Mutating a minibinder against a Pseudomonas immunity protein

The target is a pyocin S6 family toxin immunity protein from Pseudomonas.

Target sequence: MSKPNLPIPVEQPQNKEAISMFLWISGFLPGDNKDDSLKYELNVPREFERKVLDTLGWTDLENSPEGDWLLNTMQVQQIAKIVGESLPEDLDLFIGVTA

Starting binder sequence: NASESDEERRRRRRRFRRMLAIQLYKAYRAAKGGRISDEDERRFNEVAQQAGAVLDAIFDEFGDDELTDEEIKRIIEYLIIIVLIILLFN

All structures and outcomes here are computed predictions, and none has been tested at the bench.

If the binder is given K26L/R29M, it will likely bind the target far worse. In the starting design, both residues sit on the first helix and form salt bridges, K26 with the target's D68 and R29 with the target's E41. K26 also lies against target W24 and T98 and hydrogen bonds to the backbone of V97. Leucine and methionine keep some greasy bulk but offer no charge, which may be why the mutant has no reliable predicted placement. The starting design remains the parent sequence, the one on which new mutants are built.

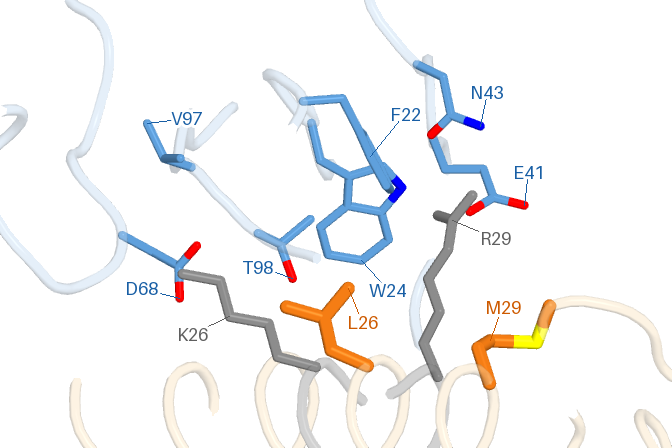
K26L/R29M, with old side chains in gray, new ones in orange and target residues, including W24, E41 and D68, in blue. Dashes in these pictures mark polar contacts in a single prediction; the discussion ignores those that don't recur across predictions.

The predicted effect of Y25F/R29Y/E41F/Q49W on binding is negative. Binder Y25 rests against target W24, L38 and E41, and phenylalanine lacks the hydroxyl for its hydrogen bond to that glutamate. R29Y removes a salt bridge to the same residue. On the second helix, the binder's own E41 has no lasting contact, while Q49 hydrogen bonds to the backbone of target K34 and D36. The mutant cannot be placed with confidence, and the loss cannot be assigned to any one mutation.

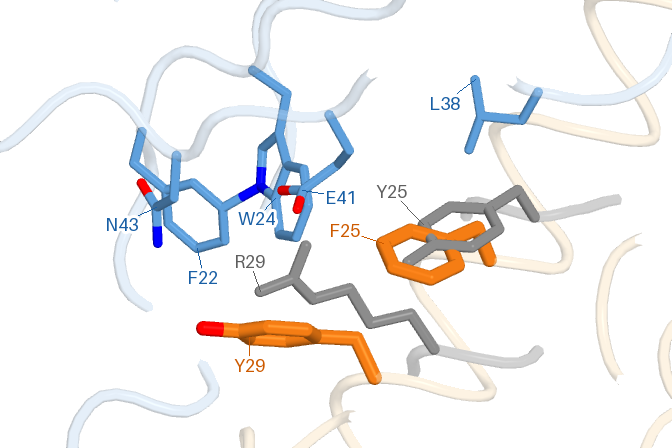
Y25F and R29Y near target F22, W24, L38, E41 and N43.

K26W/E41H is predicted to destabilize the complex. The binder adopts a different pose, in which W26 leaves the lysine's site by target W24 and D68 to lie against P30 and G31. Binder H41 meets target L70, L71 and N72 and hydrogen bonds to the L70 backbone. New contacts need not be gains: these come at the price of the original arrangement.

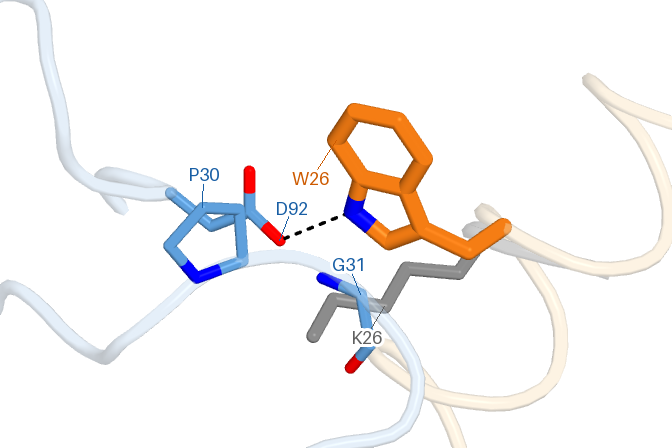
K26W with target P30, G31 and D92, the old binder laid onto the new pose.

The Y25S/K26R mutant looks, in the prediction, like a much worse binder than the parent sequence. No dependable pose emerges. Serine gives up the tyrosine's ring against target W24 and L38. Arginine keeps the positive charge, but its broad tip may not fit where lysine reaches target D68 and the V97 backbone. Either change could be responsible.

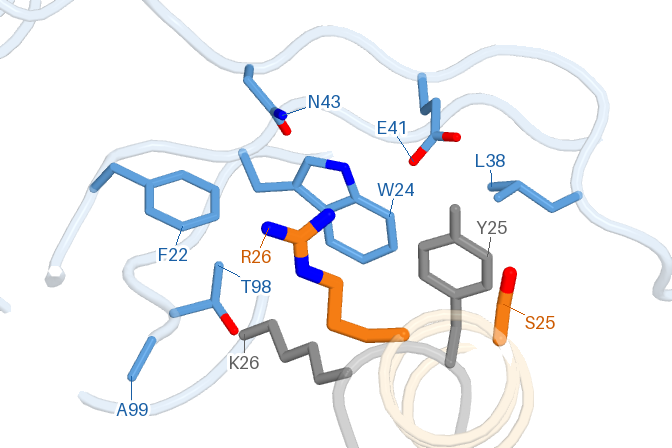
Y25S/K26R among target residues including W24, L38, E41 and T98.

After R17N/Y25W, the binder likely binds much more loosely. R17, on the first helix, forms a salt bridge with target D36 and a hydrogen bond to the backbone of K34, both in a long, acidic loop. Asparagine is neutral and much shorter, while tryptophan asks for more room than tyrosine beside target W24. With no trustworthy pose for the mutant, these remain possible explanations.

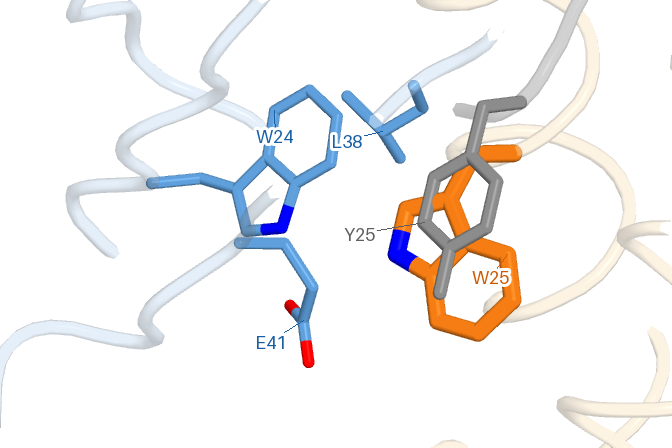
Y25W beside target W24, L38 and E41.

Given R14V/R17Q, the binder will likely bind far worse. R14, a helical turn before R17, touches target G31 and pairs with D32. The mutant thus removes positive charges facing both D32 and D36, and it has no clear placement. The acidic loop plausibly needs basic partners, though this pair of mutations cannot tell us which arginine matters more.

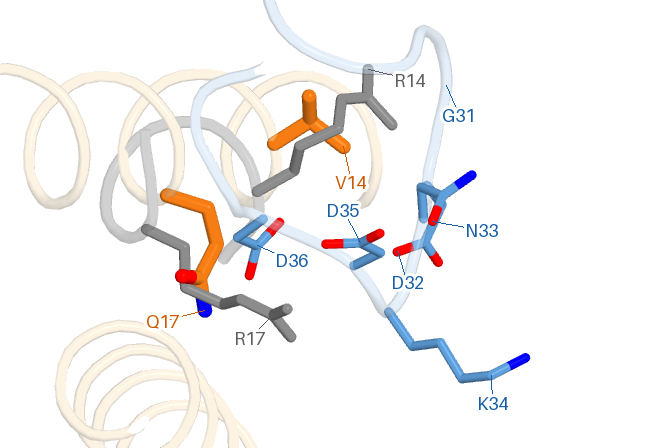
R14V/R17Q along the target loop from G31 to D36.

The computed effect of R10N/R29T/N45K/G52Q is strongly negative. On the first helix, it removes the salt bridges from R10 to target D32 and from R29 to target E41. On the second, it puts longer side chains where N45 rests on target S37 and G52 only grazes D36. Lost charge and added crowding could both contribute, but the pose is too uncertain to say.

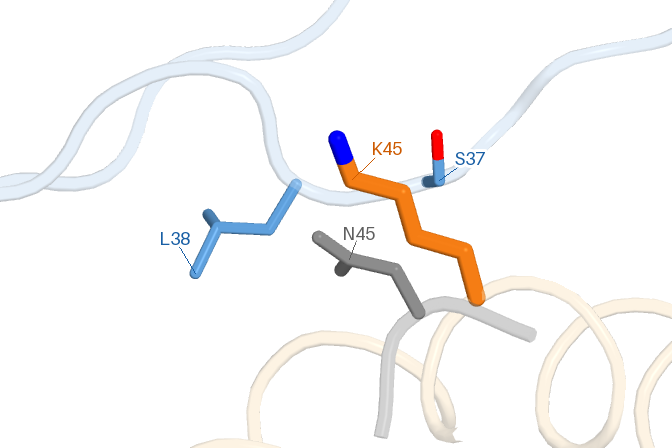
N45K next to target S37 and L38.

A21V is predicted to stabilize the complex. Alanine at this first-helix position already touches F28, on a target strand, and valine keeps that contact with a larger hydrophobic surface that probably fits the ring more snugly. Nearby, binder R18 gains contact with target D92, while R17 loses its hydrogen bond to the K34 backbone. Since the mutation comes alone, it earns the credit, and A21V enters the parent sequence.

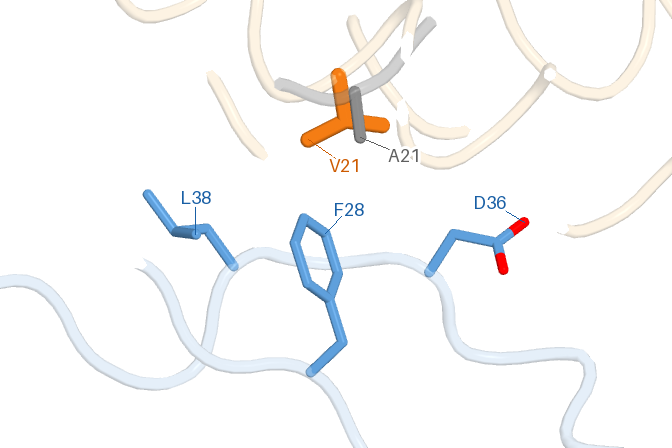
A21V with target F28, D36 and L38.

The R10K/R29L mutant is modelled as a worse binder than the parent sequence. K10 preserves the salt bridge with target D32, although binder E7 now sits unfavorably near that aspartate. The larger change is at R29, which in this parent lies against target F22 and W24, pairs with E41 and hydrogen bonds to N43. L29 holds none of these contacts, making it the likelier cause. An arginine can serve aromatic and polar neighbors at once, as leucine cannot.

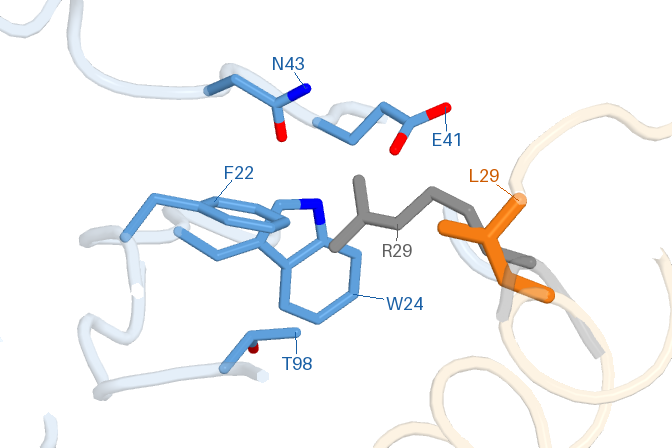
R29L facing target F22, W24, E41, N43 and T98.

After R14D, the binder likely binds far more loosely. R14 forms a salt bridge with target D32 and a hydrogen bond to the G31 backbone. D14 loses both and presses its own negative charge against D32. Repulsion is the natural reading, though a charge reversal also removes an attraction, so it does not show what the arginine alone is worth.

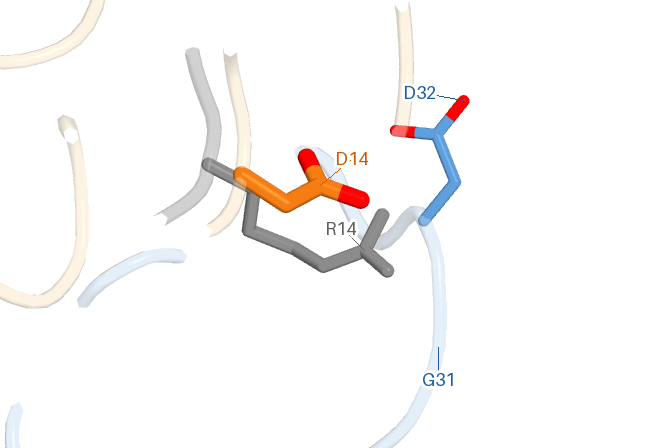
R14D beside target G31 and D32.

If the binder is given R10Y/Y25M/K26M/E41N, it will likely bind much worse. The salt bridges to target D32 from R10 and to D68 from K26 go, along with Y25's hydrogen bond to target E41. The binder's E41 has no stable contact to lose. Methionine resembles lysine's stem without its charged tip, but with so many changes and no settled pose, this is only weak evidence about K26.

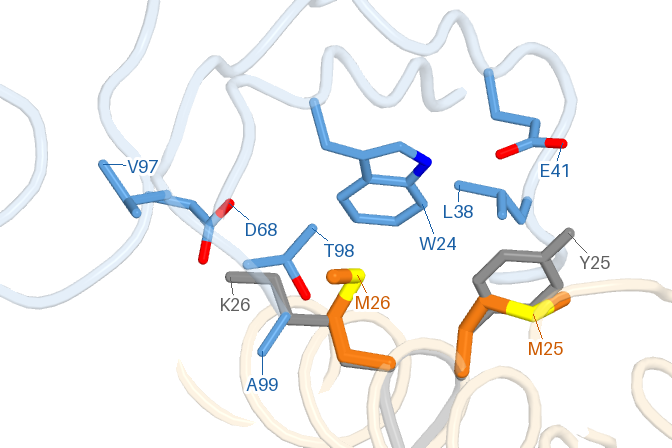
Y25M and K26M laid onto the parent's pose, near target W24, L38, E41, D68 and V97.

The predicted effect of R10Y/Q49N is negative. Y10 makes no lasting contact in place of the salt bridge to target D32. N49, shorter than glutamine, keeps the hydrogen bond to the backbone of target D36 but loses the one to K34. Elsewhere, binder R18 comes away from target D92 and R29 from F22. The losses are spread out, so neither mutation can be singled out.

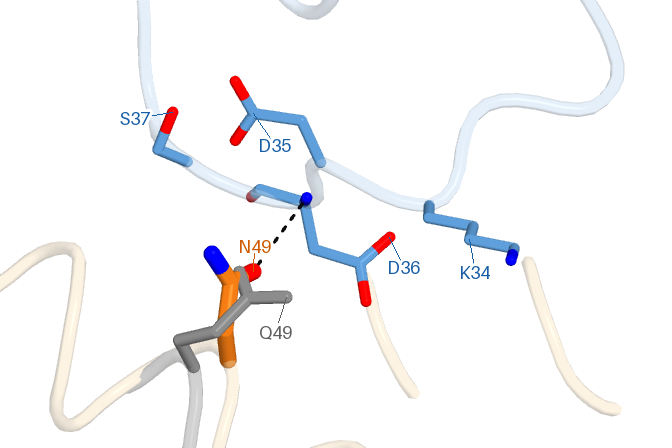
Q49N by target K34, D35, D36 and S37.

I22Q/Y25D/R29P/E41A is expected to destabilize the complex severely. Binder I22 lies against target F28 and D68, and glutamine makes that spot polar. D25 would bring a negative charge toward target E41, while proline removes R29's contacts and tends to break a helix. Binder E41 again has no firm contact at stake. There are several plausible faults and no reliable structure to separate them.

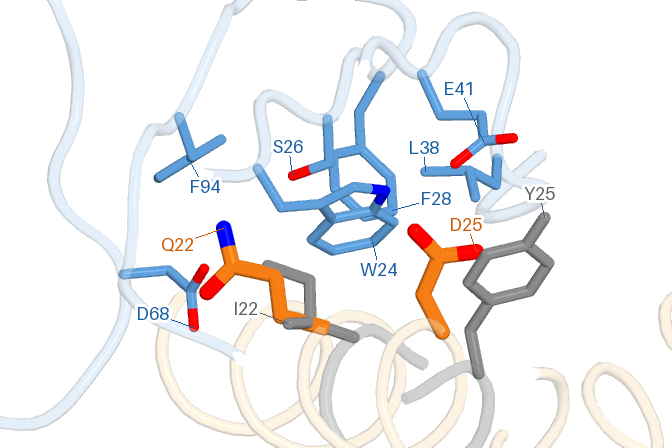
I22Q and Y25D laid onto the parent's pose, with target W24, F28, L38, E41 and D68.

The R14K/R17G/V21T/Q23R mutant looks like a far worse binder than the parent sequence, with no convincing predicted pose. K14 keeps a charge for target D32, but G17 forfeits the salt bridge with D36 and may loosen the helix. T21 puts a hydroxyl where valine meets target F28. Binder Q23 has no consistent contact, so the mutations at 17 and 21 are more natural suspects.

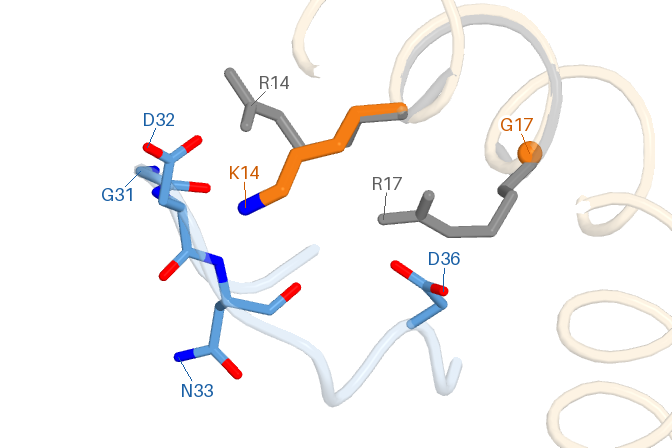
R14K and R17G laid onto the parent's pose, near target G31, D32, N33 and D36.

After I22L/K26T, the binder likely binds much more loosely, and its placement becomes uncertain. Leucine stays hydrophobic but branches differently from isoleucine against target F28. Threonine is uncharged and too short to replace lysine's links to target D68 and V97. Every mutant so far that replaces K26 has fared worse, which suggests it is an anchor, although it has never been changed alone.

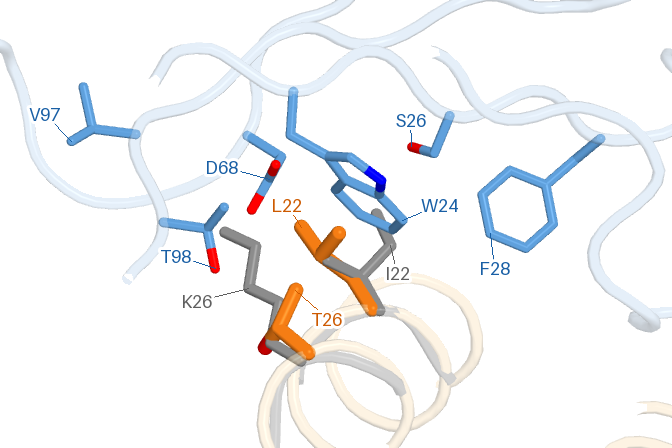
I22L/K26T laid onto the parent's pose, with target W24, F28, D68, V97 and T98.

Given Y25A/I80V, the binder will likely bind far better. A25 still touches target W24 but gives up the tyrosine's contacts with L38 and E41. Other binder residues take over those partners: I36, in the loop after the first helix, makes a backbone hydrogen bond to target E41, and F44, on the second helix, settles against L38. Binder R14 loses its salt bridge with target D32.

Removing the large ring may let the binder close in on the target strand. Serine is small too, but it is polar and came paired with K26R. Position 80, on the third helix, has no lasting target contact before or after, so Y25A is the likelier driver, though no mutant separates the two. Both are carried forward.

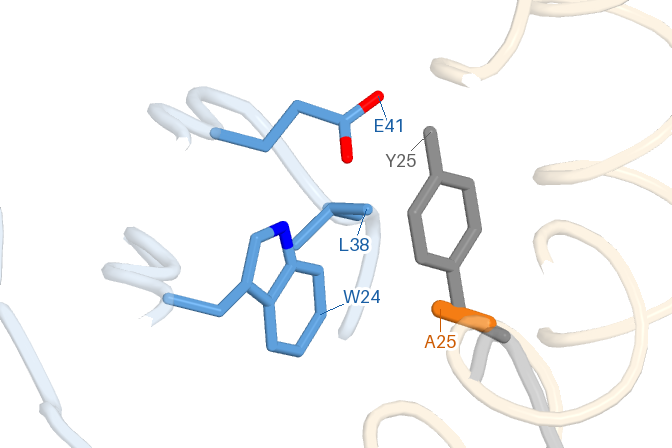
Y25A with target W24, L38 and E41.

The computed effect of E7V/Q49N/G52A/A53D is positive. N49 hydrogen bonds to the backbone of target D36 and to S37 and rests against D36, though the glutamine's bond to K34 is gone. A52 adds a methyl group against target D36, and binder R17 gains a hydrogen bond to the N33 backbone. Positions 7 and 53 stay out of steady contact. The second helix seems to fit the target loop more closely, but the credit belongs to the set, and all four join the parent sequence. Notice that Q49N also appeared in a losing mutant, with a different companion and parent.

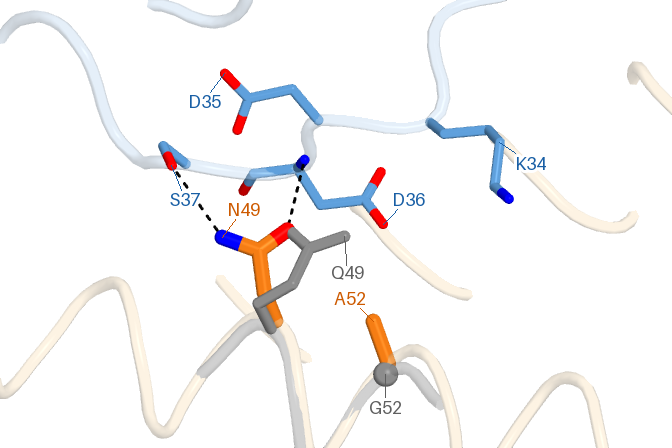
Q49N and G52A along target K34, D35, D36 and S37.

R14T is predicted to leave the stability of the complex about unchanged. In this parent, R14 hydrogen bonds to the backbone of target L29, G31 and N33, whereas T14 simply touches D32. Binder R10 loses its salt bridge to D32, and R18 trades contacts with target D92 and F94 for a salt bridge with D36. That new pairing may compensate, but the contacts do not fully explain the even result. Read alongside R14D, it suggests that this position can accept a neutral residue more readily than an acidic one. The parent keeps R14.

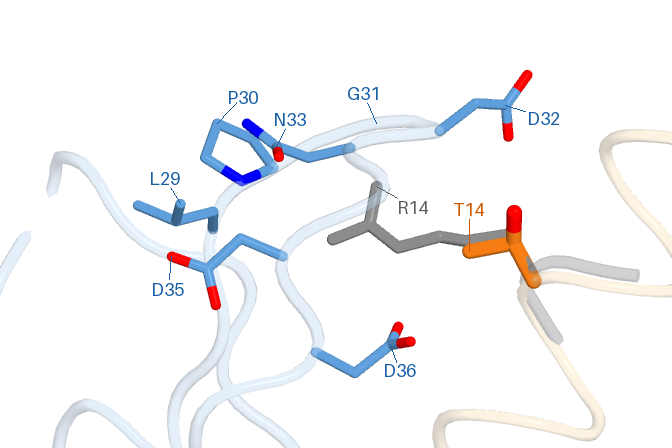
R14T beside the target loop, including L29, G31, D32, N33 and D36.

The E41F mutant is modelled as a much worse binder than the parent sequence. The binder's E41 only brushes target L38, and F41 makes a real hydrophobic contact with it. However, the backbone hydrogen bond from binder I36 to the target's E41 disappears. The ring may wedge the partners apart, costing more than its own contact earns, and it is not kept.

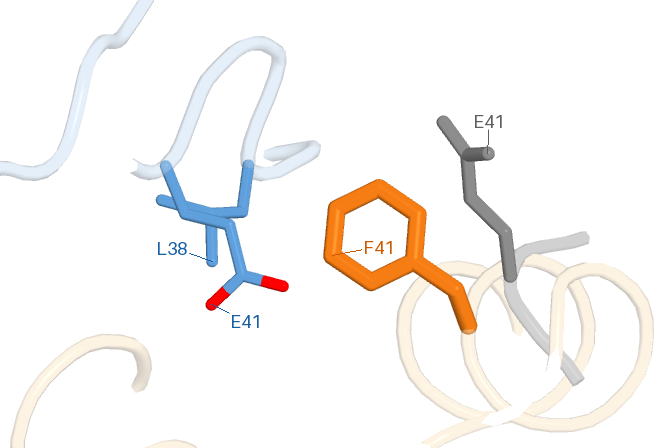
Binder E41F next to the target's L38 and E41.

The best design overall carries E7V/A21V/Y25A/Q49N/G52A/A53D/I80V. It has a confidently modelled interface and is predicted to bind far better than the starting design.

Final binder sequence: NASESDVERRRRRRRFRRMLVIQLAKAYRAAKGGRISDEDERRFNEVANQAADVLDAIFDEFGDDELTDEEIKRIIEYLVIIVLIILLFN

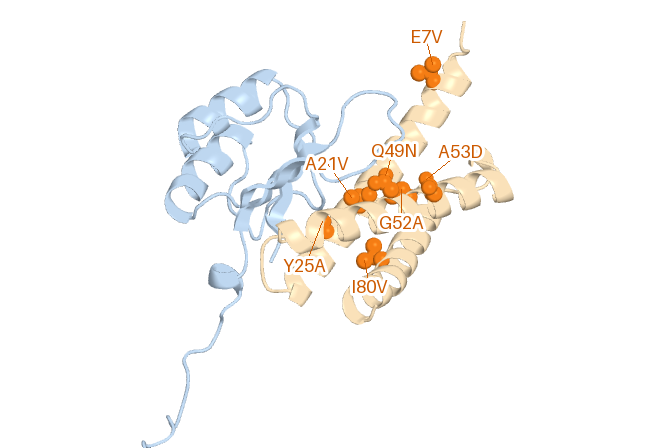
The final complex, with the target in pale blue, the binder in pale orange and side chains that differ from the start as orange spheres.

For this target, the predictions favor a first helix with a compact hydrophobic center and long, basic residues around it. Binder V21 and I22 cover target F28, with I22 also reaching F94, and a small A25 sits against W24. K26 pairs with target D68, R29 with E41, R17 with D36, R18 with D92 and R10 with D32. The support for these charges comes from contacts and combined mutations, and R18 is never varied. Position 14 appears more forgiving, taking arginine or threonine.

The predictions also favor a close fit from the binder's loop and second helix: the I36 backbone bonded to target E41, a hydrophobic F44 against L38, short polar side chains at 45 and 49 by S37, and alanine at 52 against D36. They argue against an acid at binder position 14, against trading K26 or R29 for uncharged residues, and against bulk at binder 41, and probably at 25, that could hold the two proteins apart.